Biochemist: The target is the flagellar FliJ protein from Desulfomicrobiaceae, with this sequence: MPPFRFRLQQVLNYRERLEDEAKLALARAESALAAERLRLKRLEEDLETARSSLRQEARCAADFWLWQPYVQRLTEQRAASLRRLDELAAAVASCQKQLQQRSMERRLVDKLRHRHLQRHTYEENRRDQCNLDETATLAYCRRDG

The starting minibinder is: MSKEKKKKVEKEEKEVEKVFDKEIEAAMEEFKKEIKAQIDKAHEKIAKGASEEEKKELKKEKDEIMDKGFDILEDLLDEEEEIKEEIRRKA

Structural biologist: Every structure and effect we discuss comes from computational prediction, not measurement.

Biochemist: In the binder's second helix, Leu73 rests against the target's Leu112. Is Leu73→Val predicted to make a weaker binder?

Structural biologist: Not weaker, just about equivalent. Valine still reaches Leu112, so a smaller hydrophobic side chain seems adequate here. The starting design remains the parent sequence, the best so far, on which each edit is made.

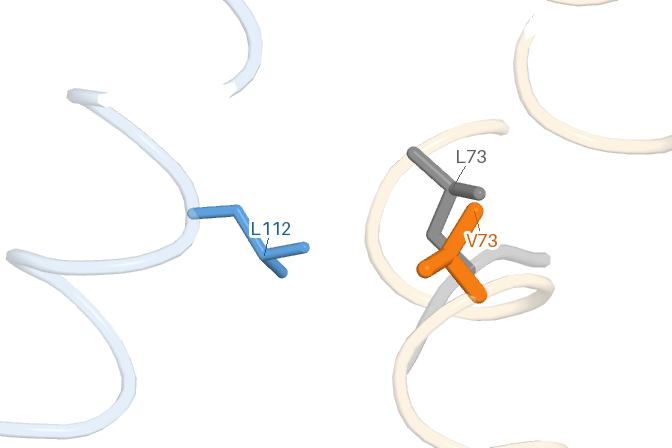
Leu73→Val beside the target's Leu112, with the old side chain gray, the new one orange and target residues blue. Here and below, any dashes link polar atoms that lie close in one sampled model; the text goes by what most predictions agree on, which may be fewer bonds.

Biochemist: Binder residues Glu17 and Glu80, on opposite helices, both touch the target's loop residue Arg7, Glu17 with a backbone hydrogen bond and Glu80 with a salt bridge. Is Glu17→Lys + Glu80→Ala bad news for predicted binding?

Structural biologist: Yes, very bad news, and no reliable complex emerges. Removing acids and adding a positive charge probably makes the site inhospitable to arginine, though I can't separate the two edits.

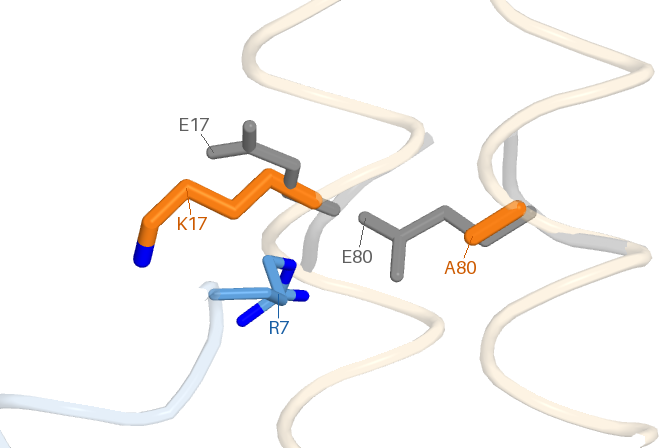
Glu17→Lys + Glu80→Ala, laid onto the parent's pose, near the target's Arg7.

Biochemist: In the second helix, Phe70 lies against the target's Leu108, Lys111, Leu112 and Arg115, while Glu74 pairs with Arg115. Does Phe70→Tyr + Glu74→Val improve on the parent sequence?

Structural biologist: No, predicted binding declines sharply, leaving the pose uncertain. Valine cannot form a salt bridge and suits a helix poorly, while tyrosine adds a hydroxyl. Either edit, or their combination, could be responsible.

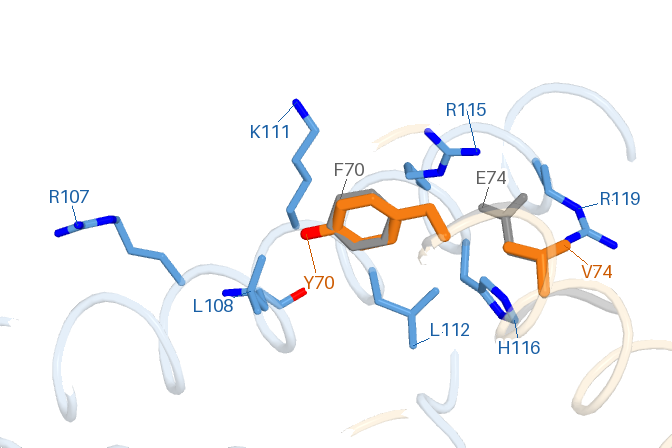
Phe70→Tyr + Glu74→Val, laid onto the parent's pose, with target residues including Leu108, Leu112 and Arg115.

Biochemist: Further along that helix, Asp78 forms a salt bridge with the target's Arg119. Would Asp78→Ala leave binding unaffected?

Structural biologist: No, binding is expected to drop. Alanine makes no lasting contact with the target, and the lost charge pair is the likely cost, even though the binder's Met66 now touches the target's Lys111.

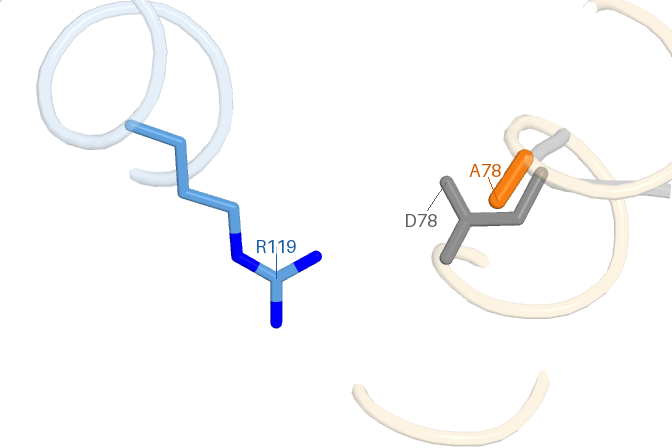
Asp78→Ala and the target's Arg119.

Biochemist: Glu25, in the first helix, only grazes the target's Arg15. Does Glu25→Asp make a better binder?

Structural biologist: No, it's predicted to be much the same. The shorter acid has no stable partner, but there was apparently little to lose.

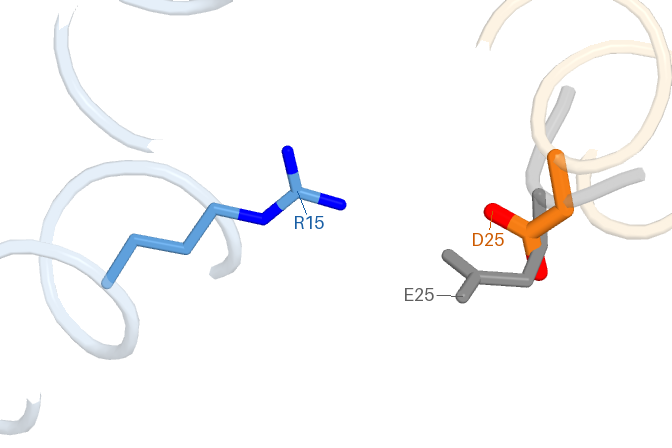
Glu25→Asp and the target's Arg15.

Biochemist: The first helix's Ile35 sits against the target's Met104 and Leu108, and Glu80 pairs with Arg7. Does Ile35→Trp + Glu80→Gly weaken the binder?

Structural biologist: Yes, it's predicted to be far weaker, with no dependable pose. Tryptophan may crowd that hydrophobic patch, while glycine removes the acid and may loosen the helix. This variant can't tell us which matters more.

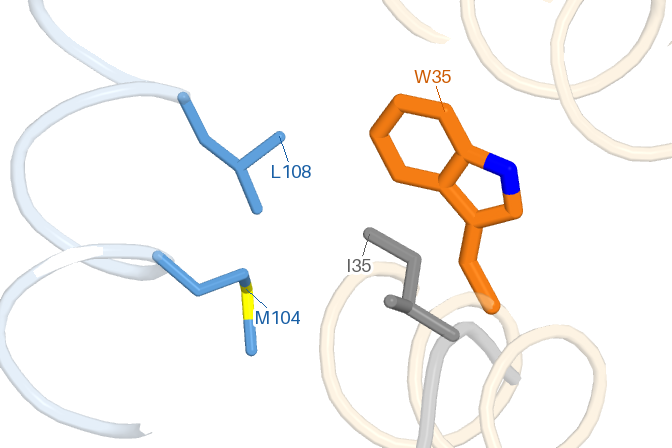
Ile35→Trp, laid onto the parent's pose, with the target's Met104 and Leu108.

Biochemist: Back to Glu17, which lies along the target's Arg7 and shares a backbone hydrogen bond with it. Is Glu17→Asp bad news?

Structural biologist: Yes, bad news for modelled binding. Aspartate keeps the hydrogen bond and even gains a salt bridge, but no longer packs against Arg7. Glutamate's extra length may be worth more here than the added charge pair.

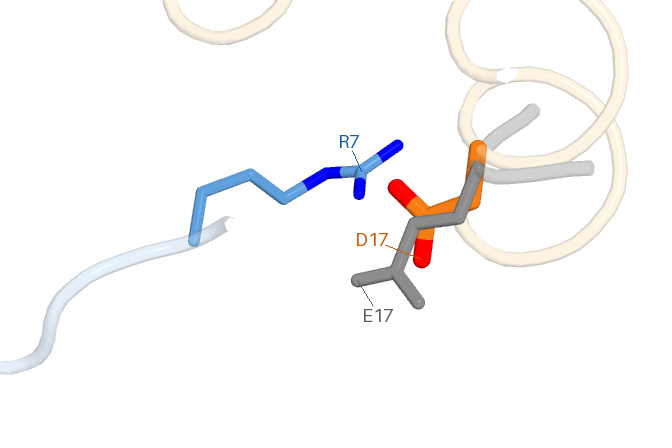
Glu17→Asp and the target's Arg7.

Biochemist: Leu73 touches the target's Leu112, and Asp78 pairs with its Arg119. Does binding improve with Leu73→Val + Asp78→Ser?

Structural biologist: No, computed binding falls steeply and the binder finds no convincing placement. Valine alone was tolerated and losing Asp78 was already costly, so I suspect the missing acid, perhaps compounded by two residues less favorable to a helix. Serine isn't tested alone, though.

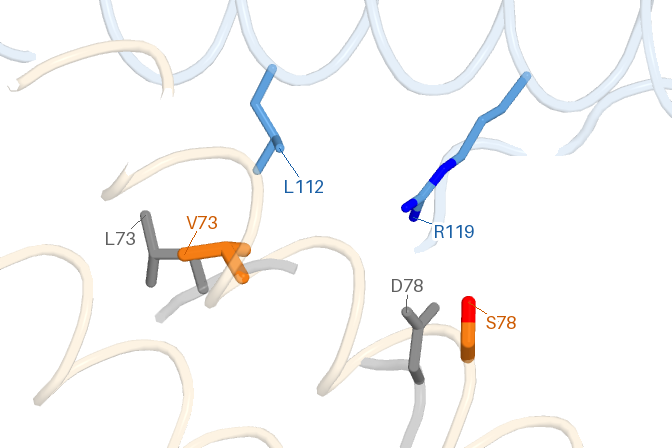
Leu73→Val + Asp78→Ser with the target's Leu112 and Arg119.

Biochemist: Phe31, in the first helix, contacts the target's Leu108. Leu77, in the second, contacts its Arg7, Leu112 and His116. Would Phe31→Val + Leu77→Lys leave binding as it is?

Structural biologist: No, the prediction is a large drop, without a trustworthy pose. Valine offers Leu108 much less surface, and lysine puts a charge into a hydrophobic contact. Both are plausible causes.

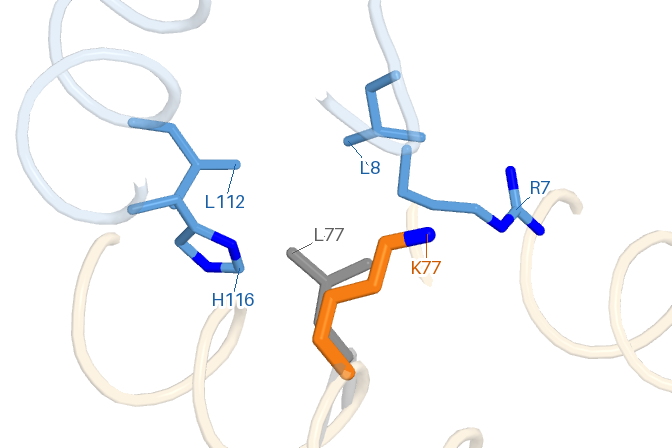
Leu77→Lys, laid onto the parent's pose, among the target's Arg7, Leu8, Leu112 and His116.

Biochemist: Glu80 both packs against the target's Arg7 and pairs with its charge. Does Glu80→Asp make a better binder?

Structural biologist: No, a far worse one in the prediction, with no settled pose. The charge is unchanged, so the shorter reach or aspartate's poorer fit in a helix may matter, at least in this sequence.

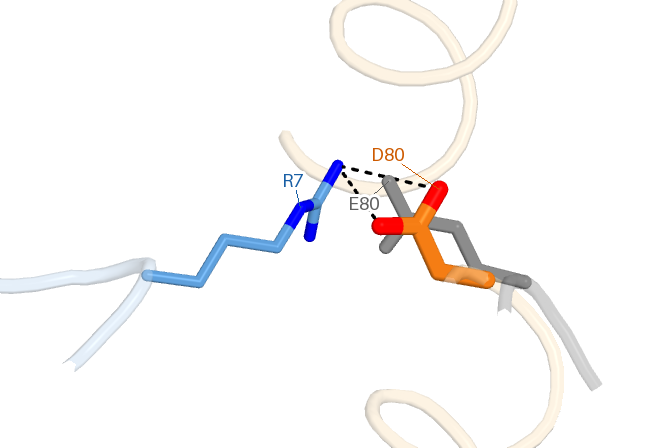
Glu80→Asp and the target's Arg7.

Biochemist: Now take Leu77→Lys alone, where leucine meets the target's Arg7, Leu112 and His116. Is that a weaker binder?

Structural biologist: Yes, far weaker by prediction, and again the placement is unreliable. A positive charge beside Arg7 and against Leu112 is probably unwelcome. This edit could account for the earlier pair's result by itself, so the effect of Phe31→Val stays unknown.

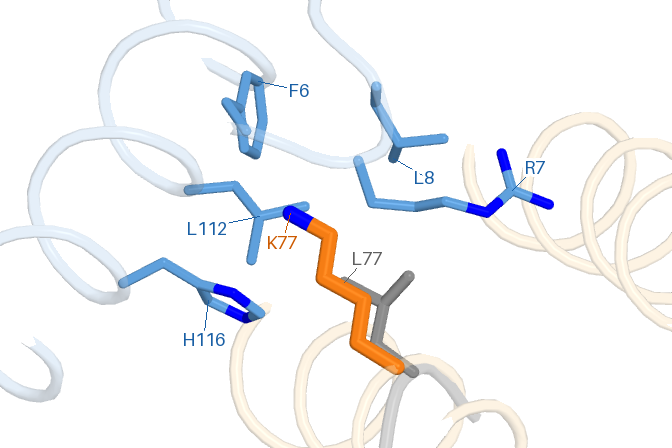
Leu77→Lys, laid onto the parent's pose, with the target's Phe6, Arg7, Leu8, Leu112 and His116.

Biochemist: The first helix's Lys32 forms a salt bridge with the target's Glu105 but also sits near its positively charged Arg15. Glu80 pairs with Arg7. Is Lys32→Leu + Glu80→Asp bad news?

Structural biologist: No, neither good nor bad for predicted binding. Leu32 lies against Arg15 and Glu105, and Asp80 keeps the salt bridge to Arg7. The binder's Glu29 now pairs with Arg15 and its Glu17 with Arg5, while its Asp71 lets go of Arg115. Since Glu80→Asp alone was so damaging, Lys32→Leu appears to compensate, perhaps by removing repulsion with Arg15. The parent sequence stays unchanged.

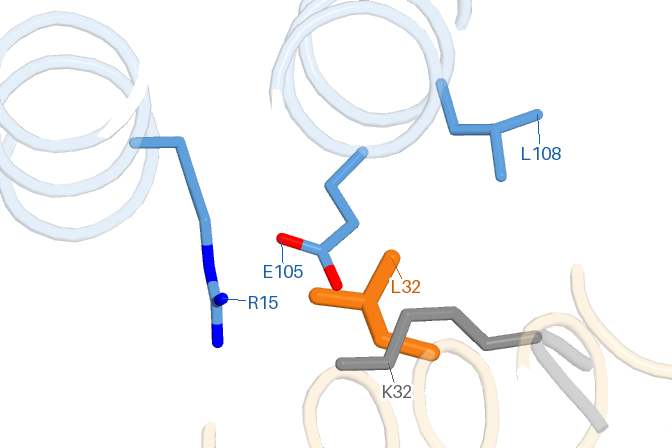
Lys32→Leu with the target's Arg15, Glu105 and Leu108.

Biochemist: Ile24, in the first helix, touches the target's loop residue Leu8, and Glu80 engages neighboring Arg7. Does Ile24→Val + Glu80→Val improve binding?

Structural biologist: No, predicted binding declines greatly, and no clear pose remains. Both edits shorten side chains facing that loop, and one removes an acid, which may undo the grip there. Neither is isolated.

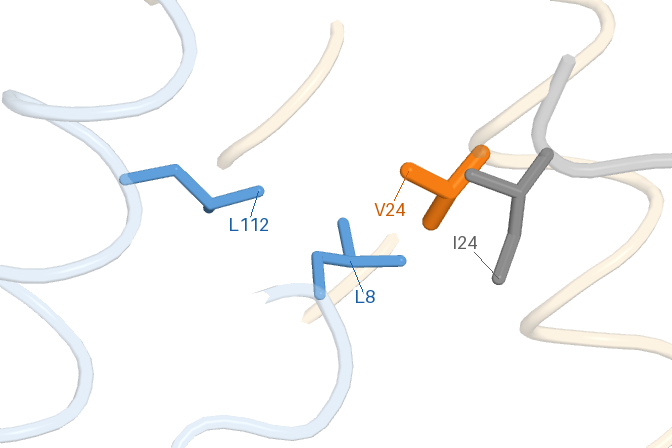
Ile24→Val with the target's Leu8 and Leu112.

Biochemist: Consider Lys32 by itself, paired with the target's Glu105 and close to its Arg15. Would Lys32→Ala leave binding unaffected?

Structural biologist: No, binding is predicted to rise. Alanine still touches Glu105, the binder's Glu29 pairs with Arg15, and its Glu74 hydrogen bonds to the target's His116. Some contacts go, including the salt bridge from the binder's Asp71 to Arg115. As with leucine, relieving repulsion near Arg15 seems to outweigh losing the Glu105 salt bridge. This variant becomes the parent sequence.

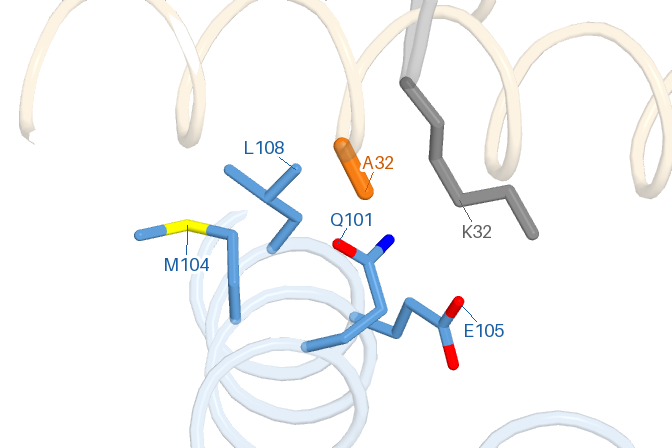
Lys32→Ala with the target's Gln101, Met104, Glu105 and Leu108.

Biochemist: Neither Gln38 in the first helix nor Lys62 in the second makes consistent contact with the target. Does Gln38→Asn + Lys62→Gln make a better binder?

Structural biologist: Yes, a far better one in the prediction. Asn38 still has no steady partner, but Gln62 settles against the target's Met104. The binder's Phe31 gains contact with Met104 and Glu105, and its Met28 with Leu108, while its Glu25 and Glu29 release Arg15. Shedding a positive charge may let the binder sit more snugly on this basic helix, but I can't credit either edit alone. Both join Ala32 in the parent sequence.

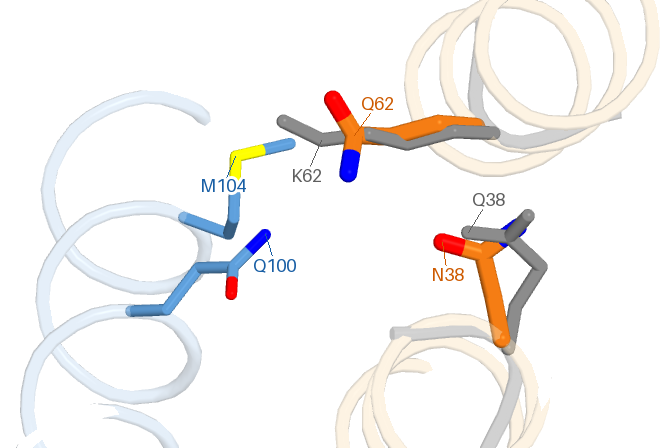
Gln38→Asn + Lys62→Gln, with the earlier binder laid onto the variant's pose, near the target's Gln100 and Met104.

Biochemist: In this parent sequence, Phe70 lies against the target's Lys111, Leu112 and Arg115. Does Phe70→Tyr weaken the binder?

Structural biologist: Not weaker, just equivalent in the model. Tyrosine keeps the same neighbors, suggesting that the ring is what counts. The binder's Glu74 loses its salt bridge to Arg115, while its Glu25 regains one to Arg15. We keep phenylalanine.

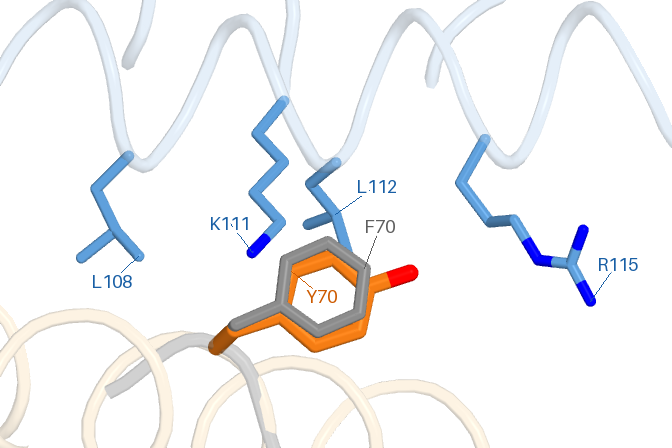
Phe70→Tyr with the target's Leu108, Lys111, Leu112 and Arg115.

Biochemist: Glu74 now touches the target's Leu112, forms salt bridges with Arg115 and Arg119, and hydrogen bonds to His116. Is Glu74→Ser bad news?

Structural biologist: No, neither good nor bad, as predicted. Serine hydrogen bonds to Arg115, while the binder's Asp78 takes over Arg119 and its Leu77 meets His116, which probably makes up the difference. The earlier variant with valine had a different parent and a second edit, so it isn't directly comparable. Glu74 stays.

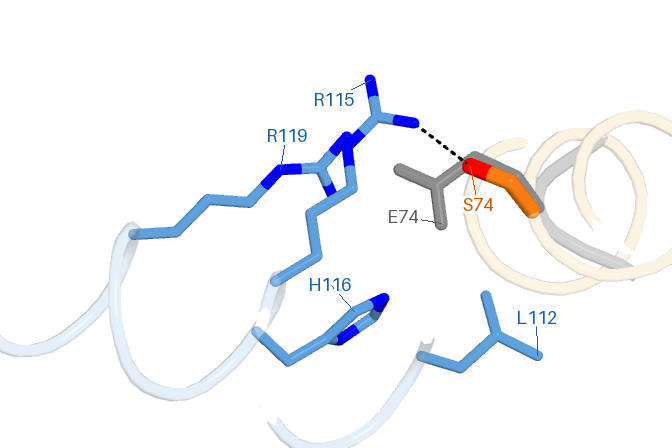
Glu74→Ser with the target's Leu112, Arg115, His116 and Arg119.

Biochemist: Ile35 rests on the target's Met104, and Phe70 on its Lys111, Leu112 and Arg115. Does Ile35→Met + Phe70→Tyr improve on the parent sequence?

Structural biologist: No, predicted binding is on a par. Both new residues keep the old partners. The binder's Ala32 gains a backbone hydrogen bond to the target's Gln101, and its Glu74 again loses the Arg115 salt bridge. Tyrosine alone was neutral, so methionine seems an acceptable hydrophobic substitute, but neither is carried forward.

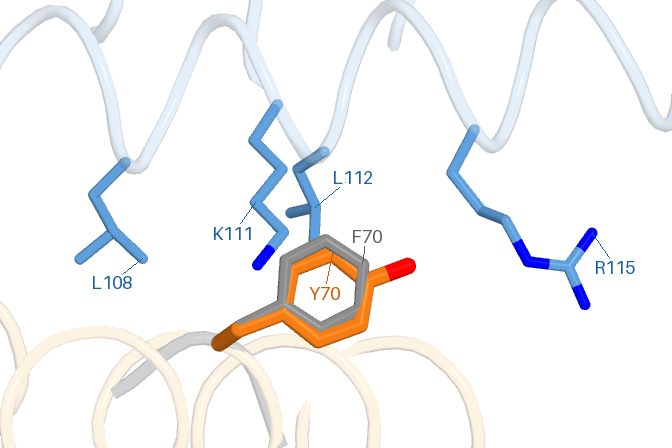
Phe70→Tyr in the paired variant, with the target's Leu108, Lys111, Leu112 and Arg115.

Biochemist: Which design is best overall?

Structural biologist: The one carrying Lys32→Ala + Gln38→Asn + Lys62→Gln, which has a confidently modelled interface and is predicted to bind far better than the start: MSKEKKKKVEKEEKEVEKVFDKEIEAAMEEFAKEIKANIDKAHEKIAKGASEEEKKELKKEQDEIMDKGFDILEDLLDEEEEIKEEIRRKA

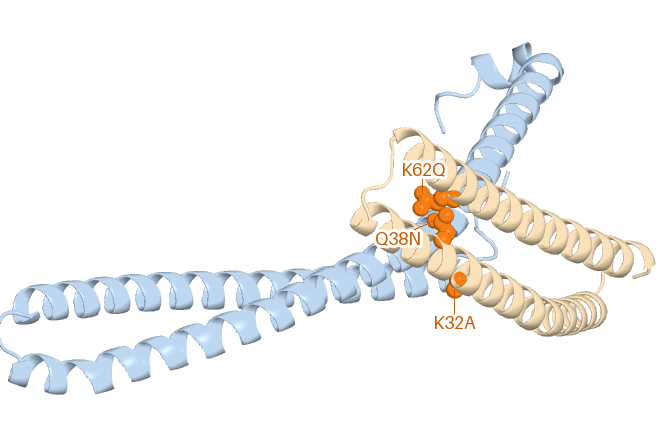
The whole final complex, with the target pale blue, the binder pale orange and side chains that differ from the start as orange spheres.

Biochemist: So what does this target want from a binder?

Structural biologist: The predictions favor a hydrophobic center flanked by acids. The binder's Met28, Phe31, Ile35, Met66, Phe70, Leu73 and Leu77 cover the target helix around Met104, Leu108 and Leu112, while its Ile24 meets Leu8. Similar side chains are tolerated, namely methionine at 35, tyrosine at 70 and, as a lone edit, valine at 73.

Around the target's Arg7, they favor acids at binder positions 17, 21 and 80, with glutamate preferred at 17 and 80 and Asp21 untested. The target's Arg115 and Arg119 suit an acidic partner from position 74 or 78, though serine serves at 74 with Asp78 present. At the other end, the binder's Ile39, Asp40 and His43 meet the target's Lys97, but no edit probes them.

Above all, the predictions favor avoiding lysine against this arginine-rich surface. That means leucine at binder position 77, an uncharged residue such as alanine at 32, and glutamine at 62, the last supported only together with Asn38.